User: The target is a CheW-like domain-containing protein from a Gammaproteobacteria bacterium.

Target sequence: MLLLLFRVGDERYGLEASQVVEVAPLVCLKMIPQTPDYIAGLFDYRGCPVPVIDLCRLSSEQSCKVCMTSRIIIVNYGAENGQRKILGLLAEQVTETVKQDPAALISSDISITAAPWLGDFVKDSEGMLQLIDVDGLLPKMLRTSLFSAAS

Starting minibinder: GDVDFKLFDNYDEAIEFIENSGLYDDFKDFLDEEKDDDDVSYMLDIFRSDDSYLFILSAVKGNRHLGSSEVYVSKDDDDYKDIVRKIQEQ

Predicted complex (target, then binder):
Amino acid sequence: MLLLLFRVGDERYGLEASQVVEVAPLVCLKMIPQTPDYIAGLFDYRGCPVPVIDLCRLSSEQSCKVCMTSRIIIVNYGAENGQRKILGLLAEQVTETVKQDPAALISSDISITAAPWLGDFVKDSEGMLQLIDVDGLLPKMLRTSLFSAAS
Amino acid sequence: GDVDFKLFDNYDEAIEFIENSGLYDDFKDFLDEEKDDDDVSYMLDIFRSDDSYLFILSAVKGNRHLGSSEVYVSKDDDDYKDIVRKIQEQ
């Protein structure tokens, strides 16, 4: 499987390329009042507003650094009702891809964790690579607010 | 050294770099979509792997992302070595 690699703080993360719609430059986002701090704002994607999660802020108290290799990774996101939406992920050092053997995946037993977006691990020559489960990124109440179920 | 991305203020800068890299046929249709708009800028992202490169060309106007196009080049492609060399030389 092909993985898009990036960083959240000092830690290495990956996404399956099949979940990625586009990788976009970081531009100024429109703030959404009264959302959690890890909601970075709205990204203007071809004239359509797309909510963006700051993965650094989601994982810690620190926002992603604004640097030349920071990107918005646009992903397919499944709502509870099976409707596909798109979601932006702000991450650091979005500069690499890797082909990974599915047999190298290390299952994570995270049934009790407060971080449902954390998927399996991959161990490589640089250490541990944490995969992101995109469907675990948003609490139910926030999904309704951001994606409007009454549309 | 290695380059992870290139920024272009306009169509003329983007098309010049893309042509000199051997990627013109891959990106010409995308570049032509906004070629007459002087306010559109471009970013070429260069994603490396052991045996391949993924190029993503994005178009932006102010804070609006207009779209992107991608090209995957592997070592099995006839033009791989030439494209990689030209990218590294620029």

Advisor: Every structure and effect on binding here is a computer prediction, not a measurement.

User: Would S58→K with L66→F likely compromise the binder's hold on the target?

Advisor: Yes, the predicted hold weakens greatly, and no reliable pose emerges. Binder S58 originally sits against target P25, while L66 only grazes target R46. A long, charged lysine may not fit beside that proline, though either substitution could be responsible.

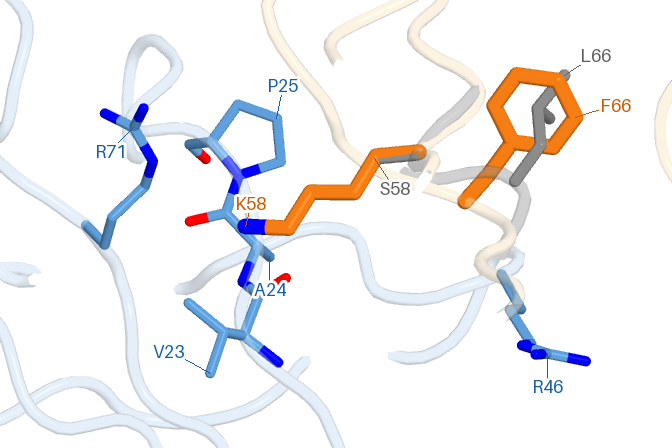
S58→K and L66→F overlaid on the earlier pose near target P25 and R46, with old side chains gray, new ones orange and target residues blue. Only one of the repeated predictions is pictured each time, with dashes for its possible hydrogen bonds; the description keeps to bonds found in a majority of the models.

User: Do F5→Y and H65→Y compromise recognition of the target?

Advisor: No, predicted recognition improves, and this becomes the working design. Binder Y5 still touches target M68 and T69. On strand 4, Y65 keeps histidine's hydrogen bonds and its packing against target A24, F43 and Y45, and adds packing against E22 and P25. The larger ring may fill this site better, although binder S68 loses its hydrogen bond to E22.

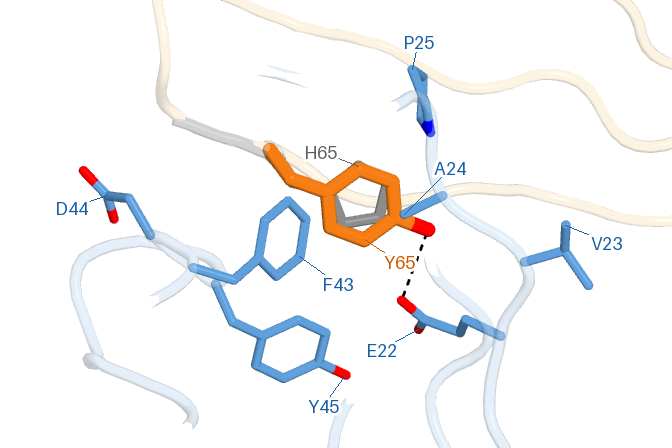
H65→Y among target E22, A24, P25, F43 and Y45.

User: Is binding diminished in the E70→K, Y80→F variant?

Advisor: No, it is predicted to be enhanced, so both substitutions carry forward. Neither position steadily touches the target, before or after. Elsewhere, binder R48 gains a backbone hydrogen bond to target T95, while binder D4 and Y5 each lose some packing. The contacts offer no clear explanation.

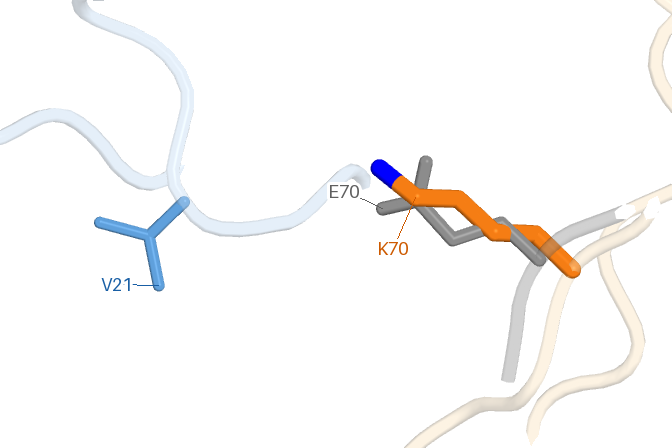
E70→K, shown with target V21.

User: Statement: R64→K with Y65→H would impair recognition. True?

Advisor: True, predicted recognition falls sharply, leaving no dependable pose. In the working design, R64 forms a salt bridge with target D44 and lies against R46 and G47. Lysine keeps the charge but lacks arginine's broad, flat tip, and histidine shrinks the neighboring ring. Either could matter.

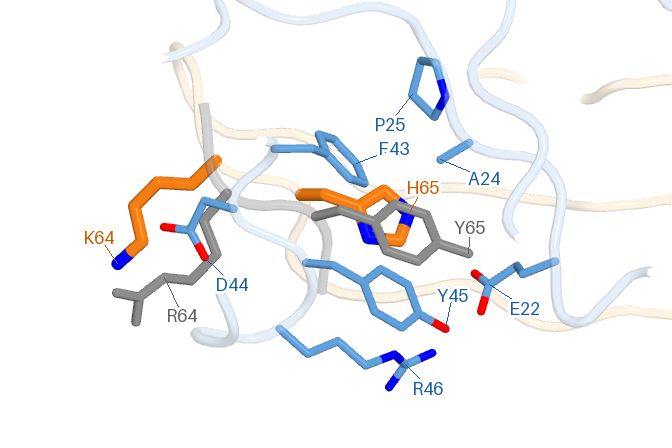
R64→K and Y65→H near target F43, D44, Y45 and R46.

User: Would Y5→W with M43→D likely loosen the hold?

Advisor: Yes, it likely would. Binder W5 meets target M68 as tyrosine does. On strand 2, binder M43 rests against target P25 and R71, but aspartate retains only P25. Despite its opposite charge, it forms no salt bridge with R71, perhaps because it is too short.

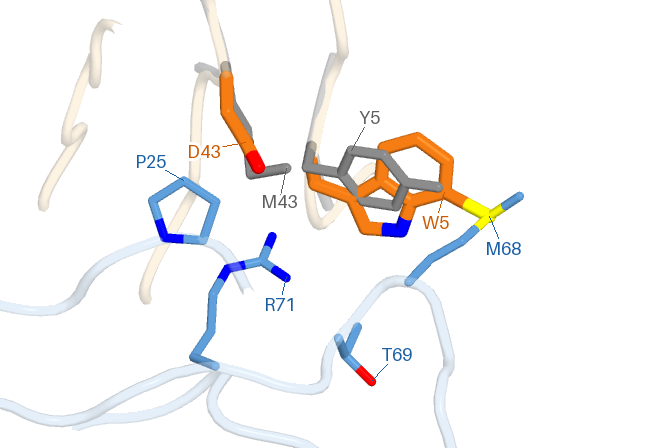
Y5→W and M43→D beside target P25, M68, T69 and R71.

User: Do I46→V and S68→T compromise recognition?

Advisor: Yes, severely, according to the prediction. Binder residue 46 brushes target T95 either way, and T68 skims target E22 and R46 like serine, adding V23. Binder R48 loses its backbone bond to T95, while D51 gains a salt bridge with target K99. These modest shifts do not readily explain the drop.

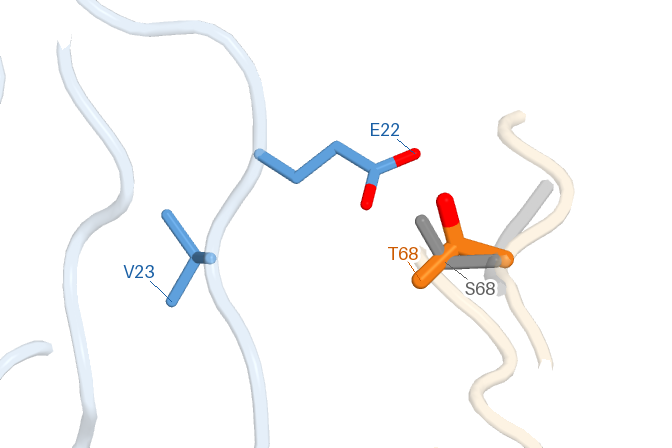
S68→T next to target E22 and V23.

User: Is binding diminished with M43→Q and N63→D?

Advisor: No, predicted binding is about level, and the working design stays. Binder Q43 touches target P25 and R71 more lightly than methionine, but binder D45 and F47 now pack against R71, possibly compensating. Loop residue 63 rests on target C28 whether neutral or charged.

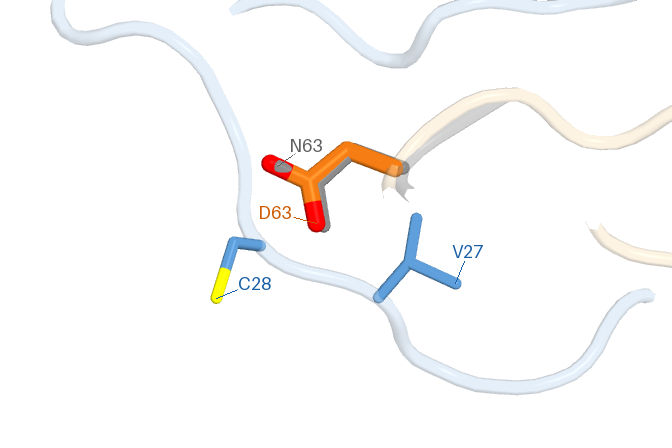
N63→D beside target V27 and C28.

User: Statement: R48→H with L66→P would impair recognition. True?

Advisor: True, the predicted loss is large. Binder H48 preserves the backbone bonds to target T95 and T97. However, P66 loses leucine's backbone hydrogen bond to target R46, and binder R64 slips off R46 and G47. Proline has no backbone NH and may distort strand 4, which new contacts with target V27, C28 and T69 apparently cannot offset.

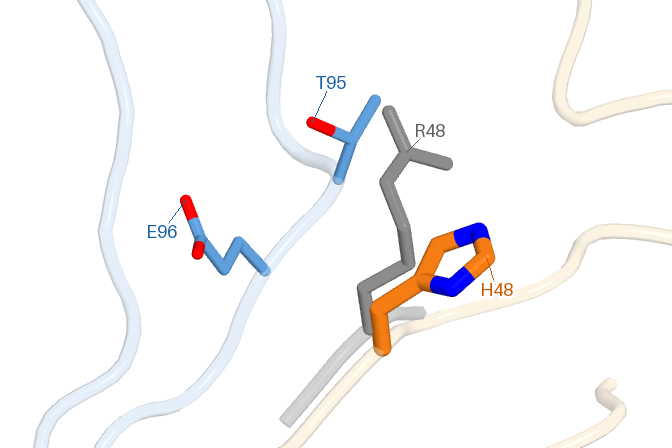
R48→H alongside target T95 and E96.

User: Would Y65→F with Y72→E likely compromise the hold?

Advisor: Unlikely; the hold would probably tighten, making this the working design. Binder F65 keeps the ring packing and the backbone bonds to target D44 and R46, but has no hydroxyl for target E22. Binder S68 now bonds to E22 instead, while R64 and L66 lose contacts with R46. E72 gives up tyrosine's faint touch on target L2. Serine may be the better partner for E22, though neither substitution is isolated.

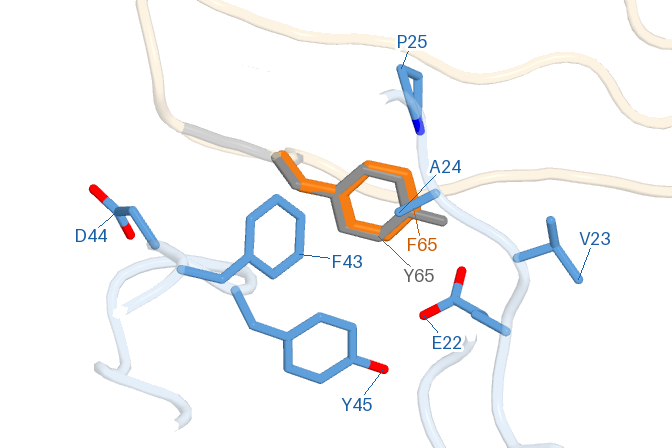
Y65→F among target E22, A24, P25, F43 and Y45.

User: Do D4→P and I56→N compromise recognition?

Advisor: No, predicted recognition is essentially unaffected, and neither is kept. Binder residue 4 moves from target T95 to T69. N56 hydrogen-bonds to the backbone of target V23, where isoleucine has no steady contact. Binder R48 gains a salt bridge with target E96, but F47 leaves target L4, so gains and losses may cancel.

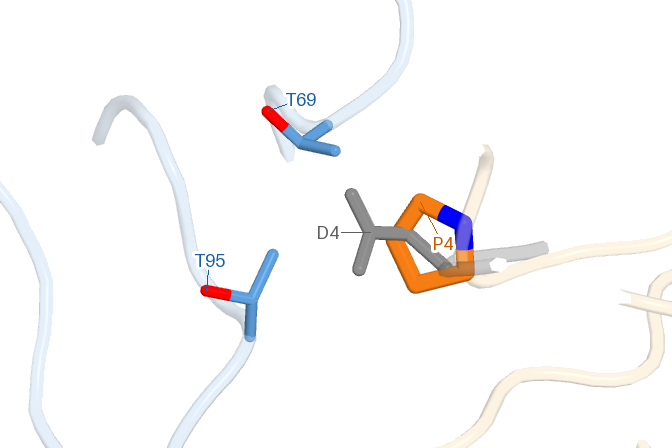
D4→P with target T69 and T95.

User: Is binding diminished in the D51→W, S68→H variant?

Advisor: Yes, predicted binding is greatly diminished, with no trustworthy pose. Tryptophan cannot reproduce binder D51's salt bridge with target K99, and histidine may be too bulky where serine bonds to target E22. Their effects cannot be separated.

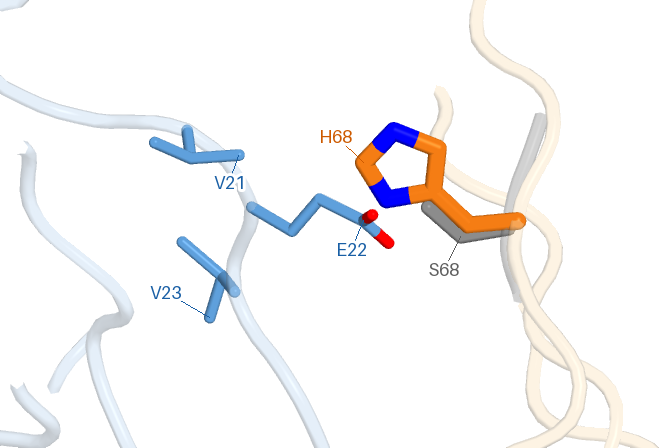
S68→H near target V21, E22 and V23.

User: Statement: Y5→F with F65→H would impair recognition. True?

Advisor: True, predicted recognition suffers badly. Binder F5 keeps tyrosine's contacts with target M68 and T69. H65 retains the backbone bonds and most packing but no longer reaches target P25, suggesting that a smaller, more polar ring suits this site less well.

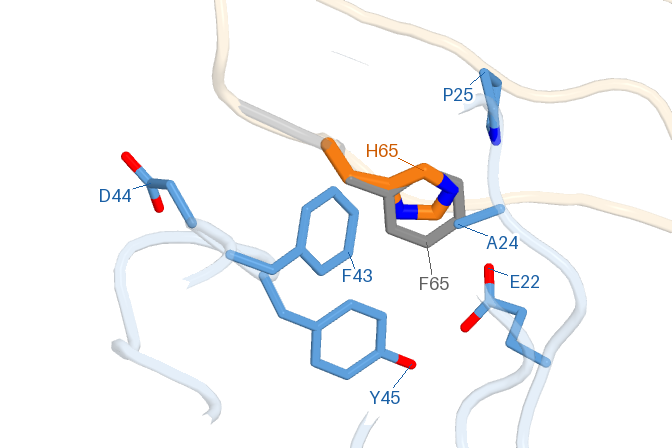
F65→H with target A24, P25, F43 and Y45.

User: Would S58→L with F65→V likely weaken the hold?

Advisor: Yes, probably by a wide margin, and the binder cannot be placed reliably. Both substitutions affect residues touching target P25. Leucine may crowd it, while valine probably cannot span the surface from P25 to target F43 and Y45.

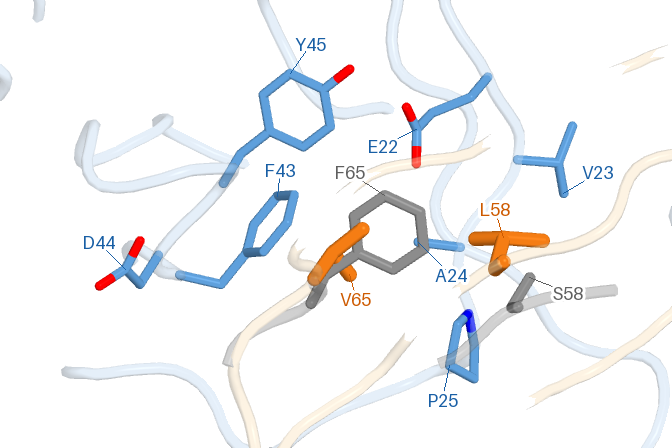
S58→L and F65→V around target A24, P25, F43 and Y45.

User: Do D12→K and D26→A compromise recognition?

Advisor: No, predicted recognition barely moves, and the working design stands. These binder positions lie on helices 1 and 2, without steady target contact before or after, which probably explains why their charges matter little.

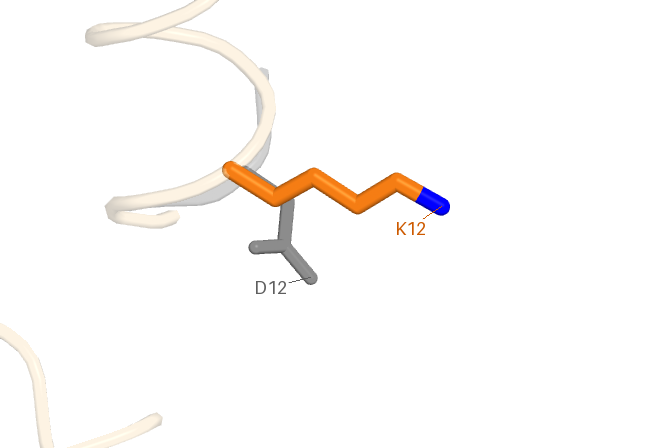
D12→K, with no target residue close enough to draw.

User: Is binding diminished with F47→L and R48→V?

Advisor: No, it is expected to stay about the same, and neither carries forward. Binder F47 lies against target L4, V23, V94 and T95, whereas leucine meets T95 and T97. V48 keeps both backbone bonds to those threonines, so this strand pairing seems not to need arginine's side chain.

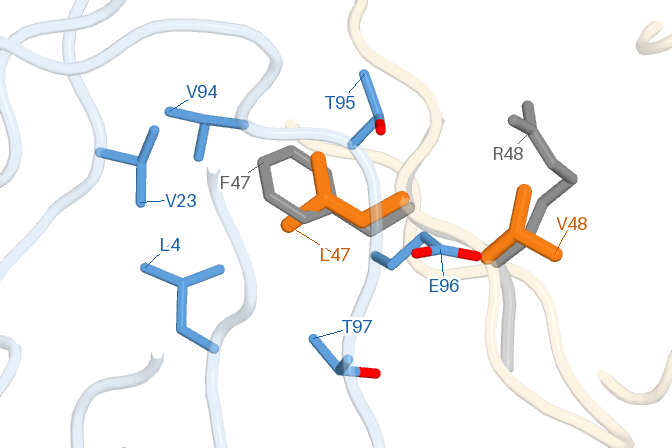
F47→L and R48→V facing target L4, V23, V94, T95 and T97.

User: Statement: F65→A with G67→D would impair recognition. True?

Advisor: True, a steep loss is predicted, with no credible pose. Alanine removes the binder's ring from target F43 and Y45. Binder G67 passes close to target E22 and R46, where aspartate could crowd the interface or repel E22. Both may contribute.

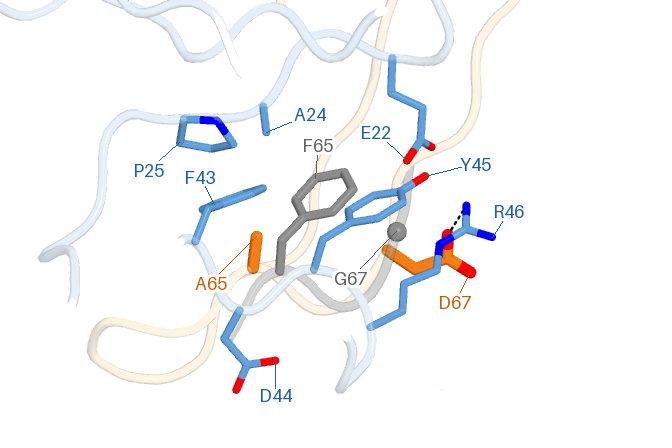
F65→A and G67→D near target E22, F43, Y45 and R46.

User: Would Y5→F with F65→Y likely compromise the hold?

Advisor: Yes, likely so. Binder F5 keeps target M68 but loses T69. Y65 hydrogen-bonds to target E22 while binder S68 loses its bonds there, suggesting that the two compete. The predicted loss is smaller than with Y5→F and F65→H, so tyrosine appears preferable to histidine at 65.

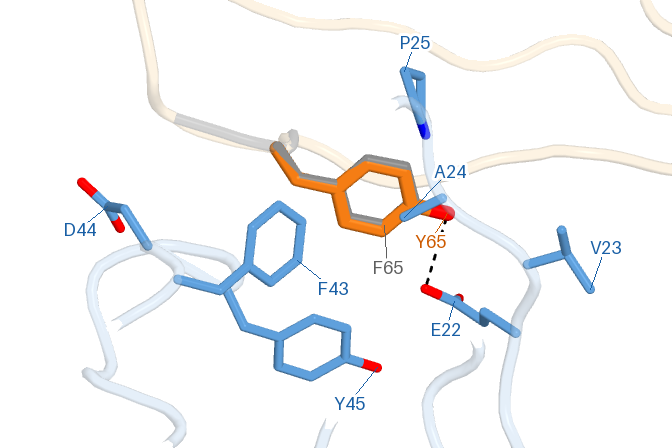
F65→Y among target E22, A24, P25, F43 and Y45.

User: Which design is best overall, and what does this target want?

Advisor: The best is the design from Y65→F and Y72→E. Relative to the start, it carries F5→Y, H65→F, E70→K, Y72→E and Y80→F, and is predicted to bind far better, with a confidently modelled interface.

Final sequence: GDVDYKLFDNYDEAIEFIENSGLYDDFKDFLDEEKDDDDVSYMLDIFRSDDSYLFILSAVKGNRFLGSSKVEVSKDDDDFKDIVRKIQEQ

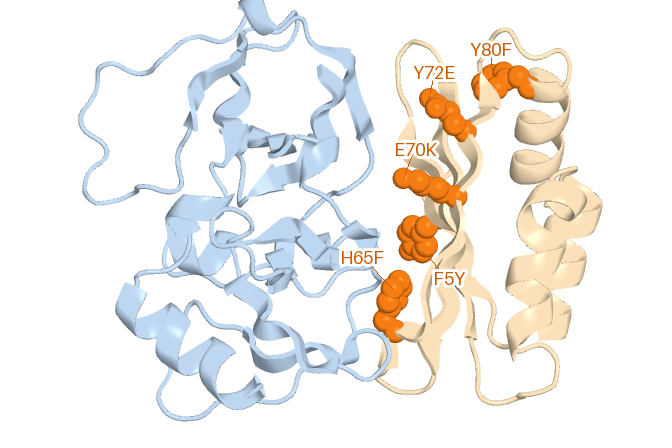
The final complex, with the target pale blue, the binder pale orange and side chains that differ from the start as orange spheres.

The predictions favor two stretches of backbone pairing: binder 48 with target T95 and T97, and binder 65 with target D44 and R46. Position 65 does best with a six-membered aromatic ring, especially phenylalanine, covering target A24, P25, F43 and Y45. Nearby, they favor a small serine at binder 68 bonding to target E22, and serine at 58 against P25.

Salt bridges join binder R64, D45 and D51 to target D44, R71 and K99, respectively. Binder Y5 covers target M68 and T69, M43 lies against P25 and R71, and F47 meets a hydrophobic patch around L4 and V94, although designs with Q43 or L47 hold level.

The predictions disfavor designs with histidine or small residues at binder 65, larger residues at 58, 67 or 68, proline at 66, lysine at 64 or aspartate at 43. Because substitutions come in pairs, most of these individual preferences remain inferences.